The target is the RelB/StbD replicon stabilization protein (antitoxin to RelE/StbE) from Enterobacteriaceae.

Target sequence: MATVNVNVRIDTELKQSADEAMQIAGTTPTQVITLLYQYIAENKRIPFVVATSVKTPKDLLLESSALLAEAHAVISNLQVWTEKADGIEKSKLMEYYRRLDILYCCAKEKIYLLENGREAELALNALNKAMSILVDAKNFRYGLERVTFSKMEQTNFLFAVQDFEKKVSWVVSSVDGM

Starting minibinder sequence: SSEEEEERIAELIGEANFFESILEDDGDVDEDLADSLKELFEEIEESGGDEESYEALFAELVELMSEYLA

Predicted starting complex, target first:
Amino acid sequence: MATVNVNVRIDTELKQSADEAMQIAGTTPTQVITLLYQYIAENKRIPFVVATSVKTPKDLLLESSALLAEAHAVISNLQVWTEKADGIEKSKLMEYYRRLDILYCCAKEKIYLLENGREAELALNALNKAMSILVDAKNFRYGLERVTFSKMEQTNFLFAVQDFEKKVSWVVSSVDGM
Amino acid sequence: SSEEEEERIAELIGEANFFESILEDDGDVDEDLADSLKELFEEIEESGGDEESYEALFAELVELMSEYLA
Repeated sequence: MATVNVNVRIDTELKQSADEAMQIAGTTPTQVITLLYQYIAENKRIPFVVATSVKTPKDLLLESSALLAEAHAVISNLQVWTEKADGIEKSKLMEYYRRLDILYCCAKEKIYLLENGREAELALNALNKAMSILVDAKNFRYGLERVTFSKMEQTNFLFAVQDFEKKVSWVVSSVDGM
Repeated sequence: SSEEEEERIAELIGEANFFESILEDDGDVDEDLADSLKELFEEIEESGGDEESYEALFAELVELMSEYLA
């Protein structure tokens, strides 16, 4: 029987994790790979959806665009509350901020992998500026259960959110141009 | 009071600086409005007027910002 090698390079951390799981299952990498080849050869199909492990620039931009669009929806809903005379309950403001921070951080990680993500970086920076107004308000009224916004803070927030919206639209345009 | 007037002027300048920081990024679509905003930012920074003059400049700034971001 003639045999040949199959040589691959696998991310170190991924390989270690997969090897550990195979050992727990009572098998080996060679046995699993051989079974995979047998399945493909017999069925002329791959037994799972082939997804690339490498995200393309377009994939990263689409994912970050979706996160930024969701962040815009969240911050726009919050804006309604900032305009109320009696303000917003502090716990509700903190919930909005935590949601925005998650979206910001997730988007930031994807955007930093982009080689040519200028529009996405601009939108991310605009989001951060709008969020900075919330941080100041969150800390300003220590001990209060409700947070109110001055007319200047409301104007700052309005303009920052409008700028963020505009920049999100530029990200969408840049995706279309890819 | 003079102290209250100075505090208000400082607040307006700080707000104008914040608005300017929003627009520091490239990608202006309407160069005429962007140029008008830059001139107004410079006028506010360089003005030595009283509170009333700063209020008028800031009111114009808010109007231009609203138009630019619309």

Every structure and binding outcome described here comes from computational prediction, and none has been measured.

The first trial, Phe19Ile in the binder's first helix, is predicted to destabilize the complex severely. Phe19 lies against the target's Asn156 and Phe159, and with isoleucine there the binder has no reliable placement on the target. Both side chains are hydrophobic, so greasiness alone seems insufficient: a short, branched group probably cannot replace the reach and flat face of a ring. The starting design remains the running best.

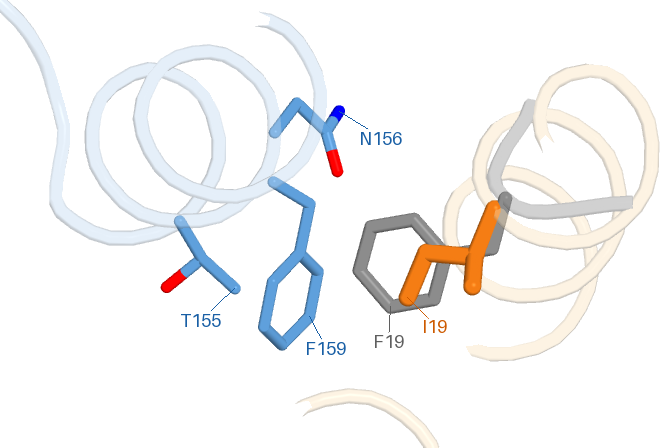
Phe19Ile beside the target's Thr155, Asn156 and Phe159, with the old side chain in gray, the new one in orange and target residues in blue. Only one of the repeated predictions is pictured each time, with dashes for its possible hydrogen bonds; the text counts only contacts that most of the models share.

Arg8Leu/Glu24Asp, also in the first helix, brings a large predicted destabilization. Arg8 only grazes the target's Met152, and Glu24 has no lasting contact, yet the variant finds no convincing docked position. The lost contacts are too slight to explain this. Aspartate is a poorer helix former than glutamate, which may matter, but the changes cannot be judged separately.

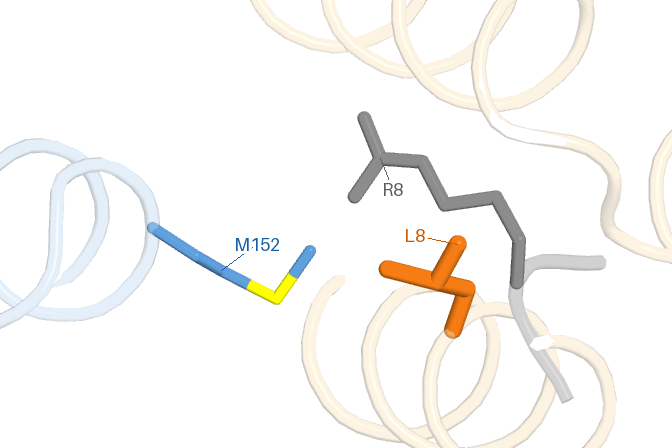
Arg8Leu near the target's Met152.

Phe19Tyr/Met65Trp/Leu69His spans the first and third helices and is predicted to destabilize the complex greatly. All three original residues touch the target's Phe159, and the variant has no well-defined binding mode. Bulky tryptophan might crowd this cluster, or polar histidine might suit it poorly. With everything changed at once, the trial says little about tyrosine on its own.

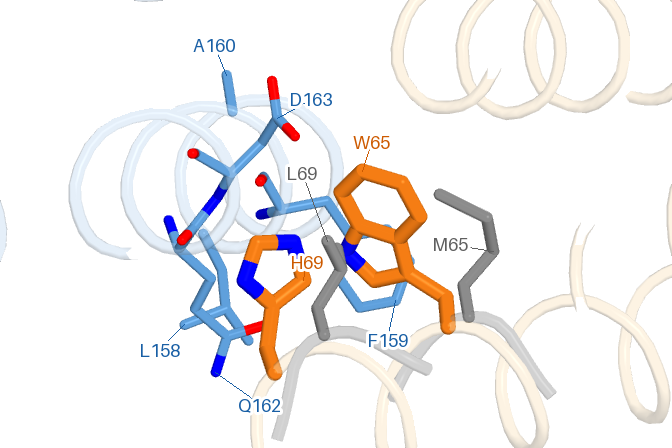
Leu69His and Met65Trp, overlaid on the earlier design's pose, near the target's Phe159, Gln162 and Asp163.

With Glu11His/Phe19Asp, the complex is predicted to be far less stable. Glu11 only brushes the target's Met152, whereas Phe19 covers the target's Asn156 and Phe159, and the altered binder cannot be placed with confidence. Given the isoleucine result, the likelier cause is the exchange of a ring for a small, charged side chain that is costly to bury.

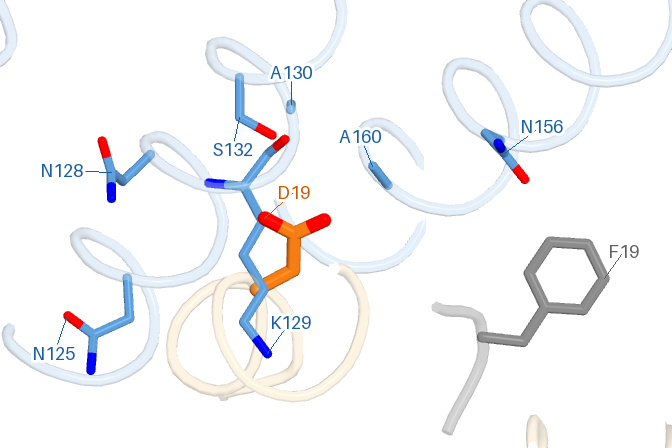
Phe19Asp, overlaid on the earlier design's pose, with target residues including Lys129, Asn156 and Ala160.

Gly48Asp, in a binder loop, is predicted to stabilize the complex and becomes part of the running best. Neither glycine nor aspartate keeps up any contact with the target here. Elsewhere, however, the binder's Asp26 gains a salt bridge to the target's Lys167. The benefit therefore looks indirect, perhaps arising from a small adjustment in how the binder's helices sit.

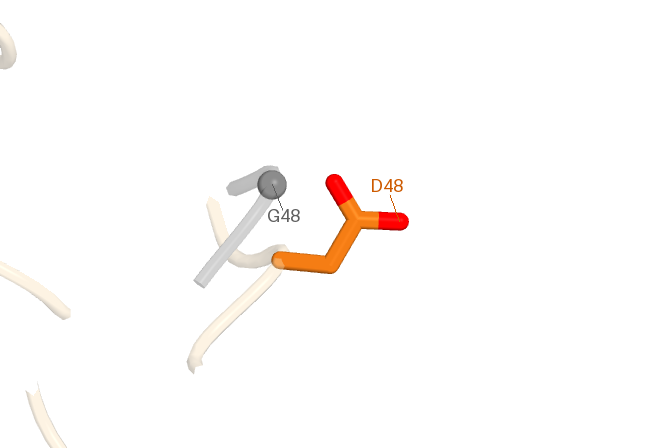
Gly48Asp, with no target residue close enough to draw.

Next comes Phe58Tyr in the third helix, which is predicted to destabilize the complex. Phe58 has no consistent partner on the target in this design, while tyrosine reaches the target's Met152. The added contact does not account for the setback. One possibility is that, in this arrangement, the new hydroxyl gives up contact with water without finding a hydrogen bond in return.

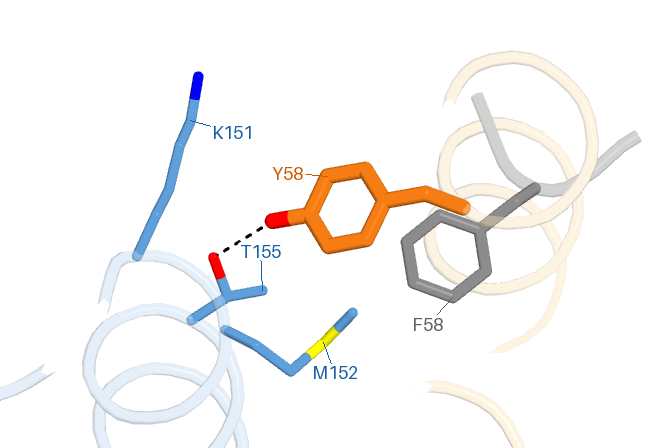
Phe58Tyr beside the target's Lys151, Met152 and Thr155.

Leu23Phe, in the first helix, is predicted to destabilize the complex sharply. Leucine makes only glancing contact with the target's Asp163, but phenylalanine leaves the binder without a clear docking position. The larger, stiffer ring may not fit at the edge of the interface, or it may disturb the binder's own packing.

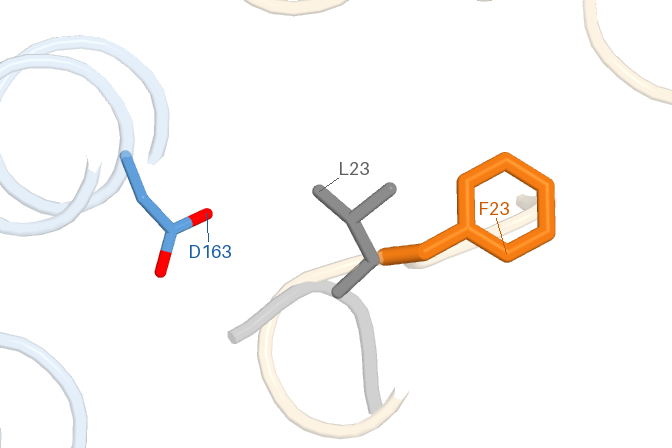
Leu23Phe near the target's Asp163.

For Tyr54Leu, in the third helix, the prediction is a strongly destabilized complex. Tyr54 has no persistent contact with the target, so the interface does not explain why the leucine variant cannot be reliably docked. The ring may help support the binder's fold.

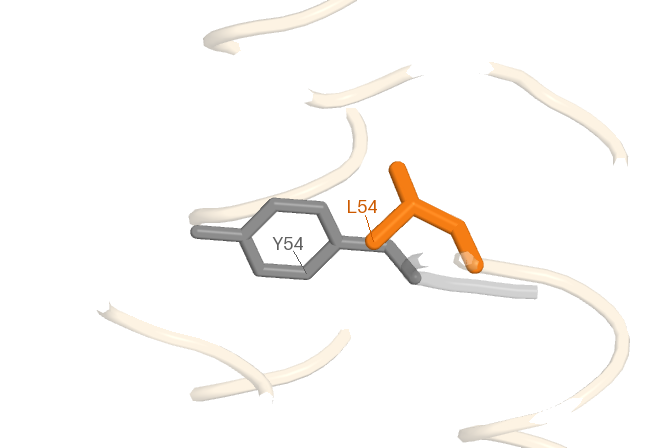
Tyr54Leu, overlaid on the earlier design's pose, with no target residue close enough to draw.

Leu69Val, near the end of the third helix, is predicted to destabilize the complex by a wide margin. Leu69 nestles against the target's Phe159, Gln162 and Asp163, and with valine no dependable bound arrangement emerges. Valine is a carbon shorter and branches right beside the backbone, so it probably falls short of this patch and also suits the helix less well.

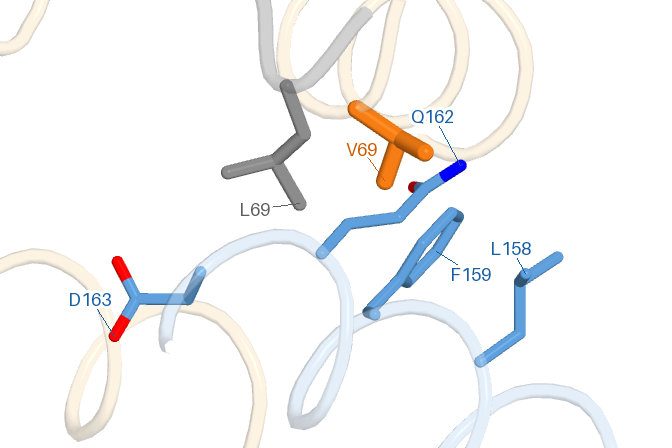
Leu69Val, overlaid on the earlier design's pose, near the target's Phe159, Gln162 and Asp163.

The pair Ile22Leu/Ser66Tyr is predicted to destabilize the complex. In the first helix, Leu22 retains isoleucine's contacts with the target's Phe159, Ala160 and Asp163 and its backbone hydrogen bond to Lys167, and it also reaches the target's Lys129. In the third helix, Ser66 hardly meets the target's Phe159, whereas tyrosine rests on both that ring and the neighboring Leu158. The extra contact brings no gain, and which change is responsible remains unclear.

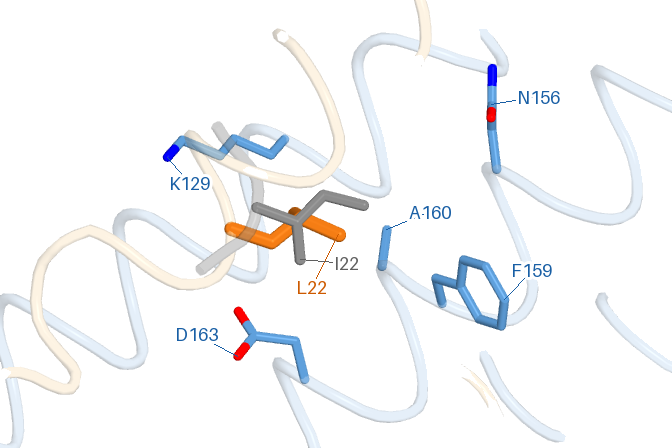
Ile22Leu among the target's Lys129, Phe159, Ala160 and Asp163.

Glu20Lys/Phe58Tyr/Ser66Arg gives a predicted destabilization too. Binder position 20 stays out of steady contact with either charge. Tyr58 again meets the target's Met152, and Arg66 leans on the target's Phe159, which serine only skimmed. Because Phe58Tyr was unfavorable alone, it may account for the result, and its companions do not rescue it. The running best still carries only Gly48Asp.

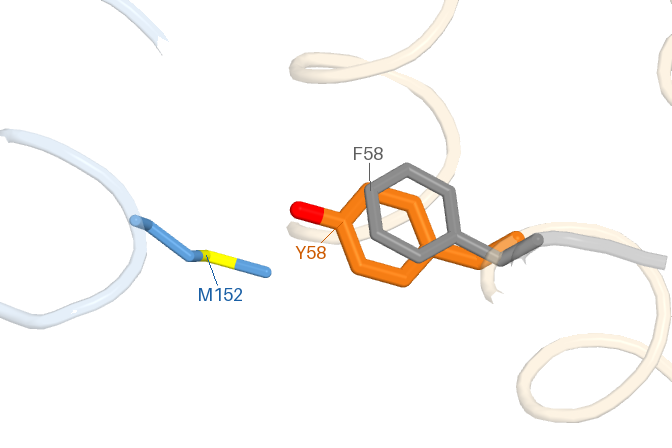
Phe58Tyr next to the target's Met152.

Ile13Leu/Glu15Met/Phe19Tyr, all in the first helix, is predicted to stabilize the complex greatly, and all three changes join the running best. Binder position 13 has no regular target contact before or after. Met15 stays against the target's Met152 but gives up glutamate's hydrogen bond to the target's Asn156. Tyr19 now forms a hydrogen bond to that asparagine and keeps the ring's contacts with the target's Asn156 and Phe159, though it loses one with Thr155.

Nearby, the binder's Phe18 gains contact with the target's Lys129 and Ala160, and its Ser21 adds a hydrogen bond to the same lysine. The binder's Ile22 loses touch with the target's Phe159 and Ala160, while its Asp26 is no longer close to the like-charged Asp163 of the target. Plausibly, methionine gives Met152 a more hydrophobic neighbor while tyrosine takes over the polar job, but no single change can be given the credit.

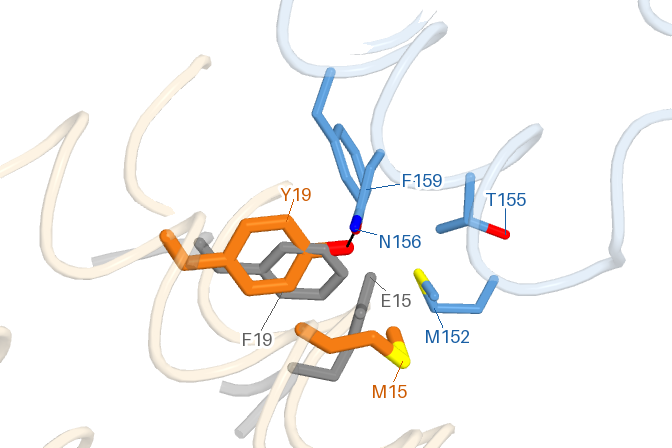
Phe19Tyr and Glu15Met beside the target's Met152, Thr155, Asn156 and Phe159.

On this background, Phe58Tyr/Leu64Val is predicted to stabilize the complex, and both changes are carried forward. By now Phe58 already lies against the target's Lys151, Met152 and Thr155. Tyrosine keeps the packing with Lys151 and Met152 and forms hydrogen bonds to the Lys151 backbone and to Thr155. Binder position 64 makes no sustained target contact in either form, and the binder's Ser21 loses its recently added hydrogen bond.

The contrast with the earlier Phe58Tyr trials suggests that the hydroxyl pays off only once the ring is positioned to offer it partners. A contribution from Leu64Val cannot be excluded.

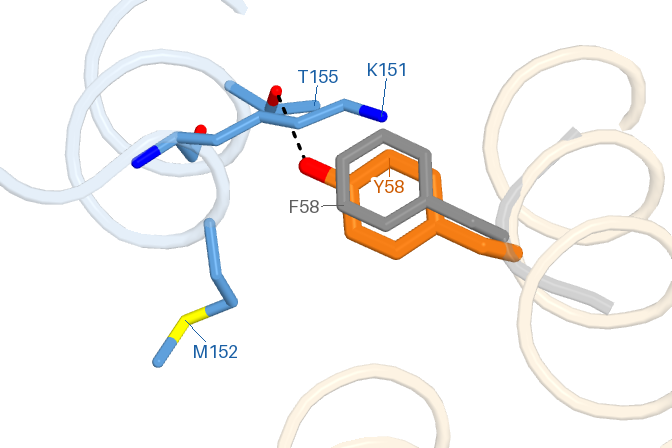
Phe58Tyr with the target's Lys151, Met152 and Thr155.

Leu13Glu/Ser47Gly/Tyr58Arg is predicted to destabilize the complex heavily. Binder positions 13 and 47, in the first helix and a loop, remain without stable target contacts. Arg58 scarcely reaches the target's Lys151, Met152 and Thr155, so tyrosine's packing and hydrogen bonds are gone. That loss is a likely cause, although the other changes could affect the fold. A new backbone hydrogen bond from the binder's Asp25 to the target's Arg118 does not compensate, nor does contact between the binder's Ser66 and the target's Phe159.

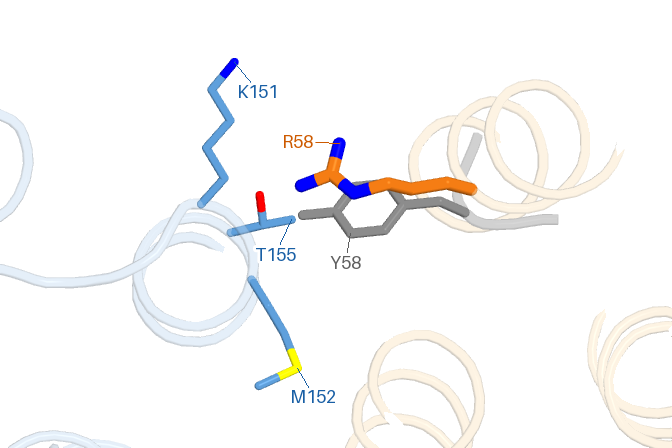
Tyr58Arg beside the target's Lys151, Met152 and Thr155.

Ile22Asp/Tyr58Trp produces a major predicted destabilization. Ile22 sits against the target's Asp163, Tyr58 is hydrogen bonded to the target's Lys151 and Thr155, and replacing both leaves the binder's position uncertain. Aspartate would put one negative charge beside another, while tryptophan is larger than tyrosine and lacks its hydroxyl. Either could be responsible.

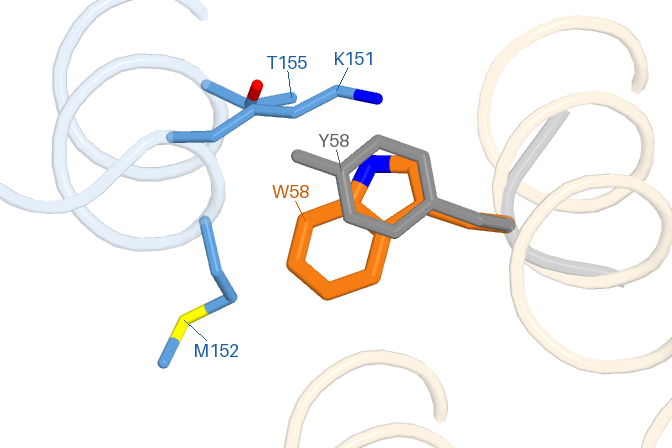
Tyr58Trp, overlaid on the earlier design's pose, near the target's Lys151, Met152 and Thr155.

Val62Arg, in the third helix, is predicted to destabilize the complex strongly. Valine touches the target's Phe159, and arginine keeps that contact while extending to the target's Thr155. Its neighbors shift, however: the binder's Tyr19 loses its packing against the target's Asn156, and the binder's Tyr58 trades packing against the target's Met152 for Thr155. A long, charged side chain seems to unsettle a spot that a compact hydrophobic one fills well.

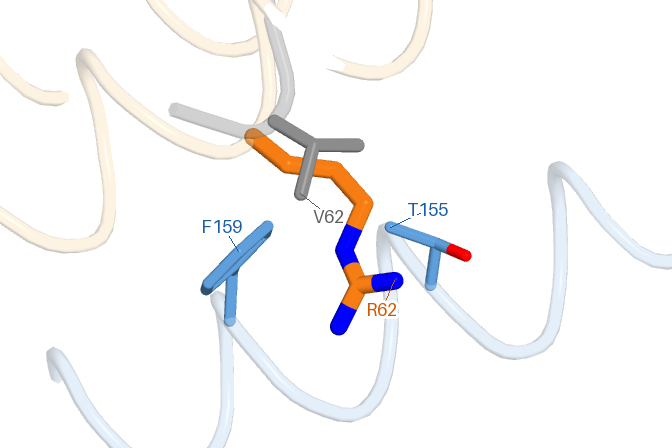
Val62Arg near the target's Thr155 and Phe159.

With Glu11Leu/Phe18Asp/Asp26Phe, all in the first helix, the predicted destabilization is large. In the running best, Glu11 rests on the target's Met152, and Phe18 spans the target's Lys129, Ile133, Asn156 and Ala160. Asp26 lies against the target's Trp170 and makes a backbone hydrogen bond to the target's Arg118. The variant has no trustworthy bound position. Swapping the broad Phe18 ring for a small charge is the obvious suspect, though this trial does not isolate it.

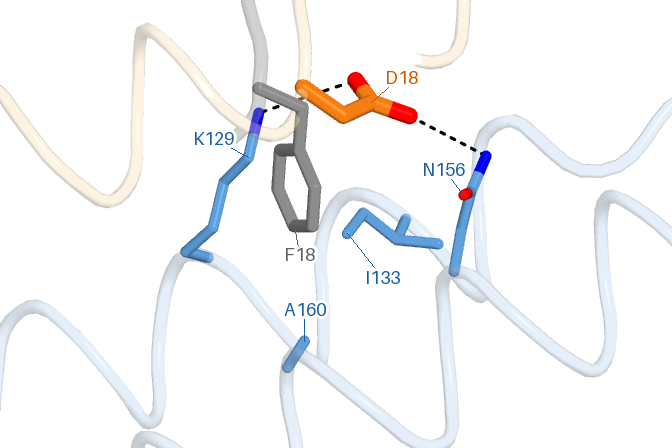
Phe18Asp among the target's Lys129, Ile133, Asn156 and Ala160.

Tyr58Ile/Tyr68Met, in the third helix, is predicted to destabilize the complex greatly. Ile58 keeps none of tyrosine's contacts with the target's Lys151, Met152 and Thr155. Met68 merely brushes the target's Lys166, where Tyr68 made a backbone hydrogen bond. Packing is also lost between the binder's Tyr19 and the target's Asn156, and between the binder's Leu69 and the target's Gln162.

The binder's Ser21 regains its hydrogen bond to the target's Lys129, and its Asp25 meets the target's Lys167 but also nears the negatively charged Asp163. Removing both rings appears to loosen the third helix's hold.

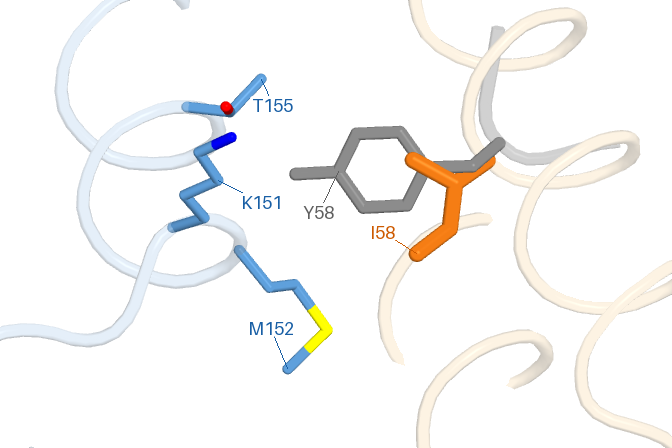
Tyr58Ile beside the target's Lys151, Met152 and Thr155.

The best design overall carries Ile13Leu/Glu15Met/Phe19Tyr/Gly48Asp/Phe58Tyr/Leu64Val. It is predicted to form a far more stable complex than the starting design, and its interface is modelled with confidence.

Final sequence: SSEEEEERIAELLGMANFYESILEDDGDVDEDLADSLKELFEEIEESDGDEESYEALYAELVEVMSEYLA

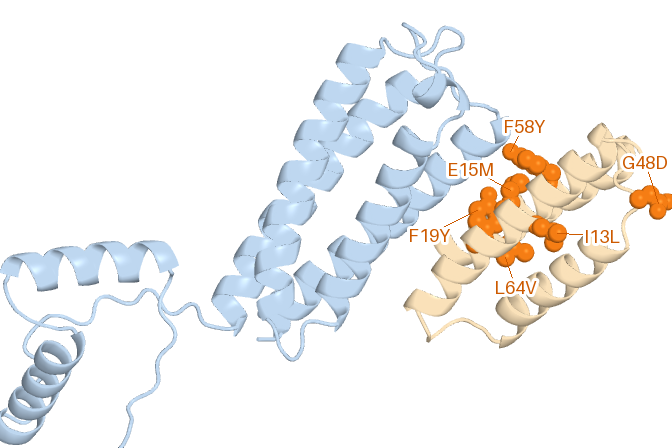
The whole final complex, with the target in pale blue, the binder in pale orange and the side chains that differ from the start as orange spheres.

Against this target, the predictions favor a binder whose first and third helices surround the target's Phe159 with well-fitted, largely hydrophobic side chains. On the binder, that means an aromatic ring at 19, compact valine at 62, methionine at 65 and leucine at 69. Tyrosine at 19 also offers a hydrogen bond to the target's Asn156. Beside this cluster, the favored design has Phe18 covering the patch around the target's Ile133, and Glu11 and Met15 against the target's Met152. Tyrosine at binder position 58 is favored where it can hydrogen bond to the target's Thr155 and Lys151 backbone.

Around the rim, the favored design keeps Ile22 against the target's Asp163 and meets the target's positive residues with polar contacts. The binder's Asp25 forms a salt bridge to the target's Lys129, and its Ser21, Asp26 and Tyr68 make backbone hydrogen bonds to the target's Lys129, Arg118 and Lys166, respectively.

The predictions disfavor removing the ring at binder position 19, shortening Leu69, enlarging Leu23 to phenylalanine, putting arginine at 62 and replacing Tyr54 with leucine. Combined changes also caution against aspartate at 18, 19 or 22, and against arginine, tryptophan or isoleucine at 58. Throughout, they favor side chains that fit their site and find partners for their polar groups over those that simply touch more of the target.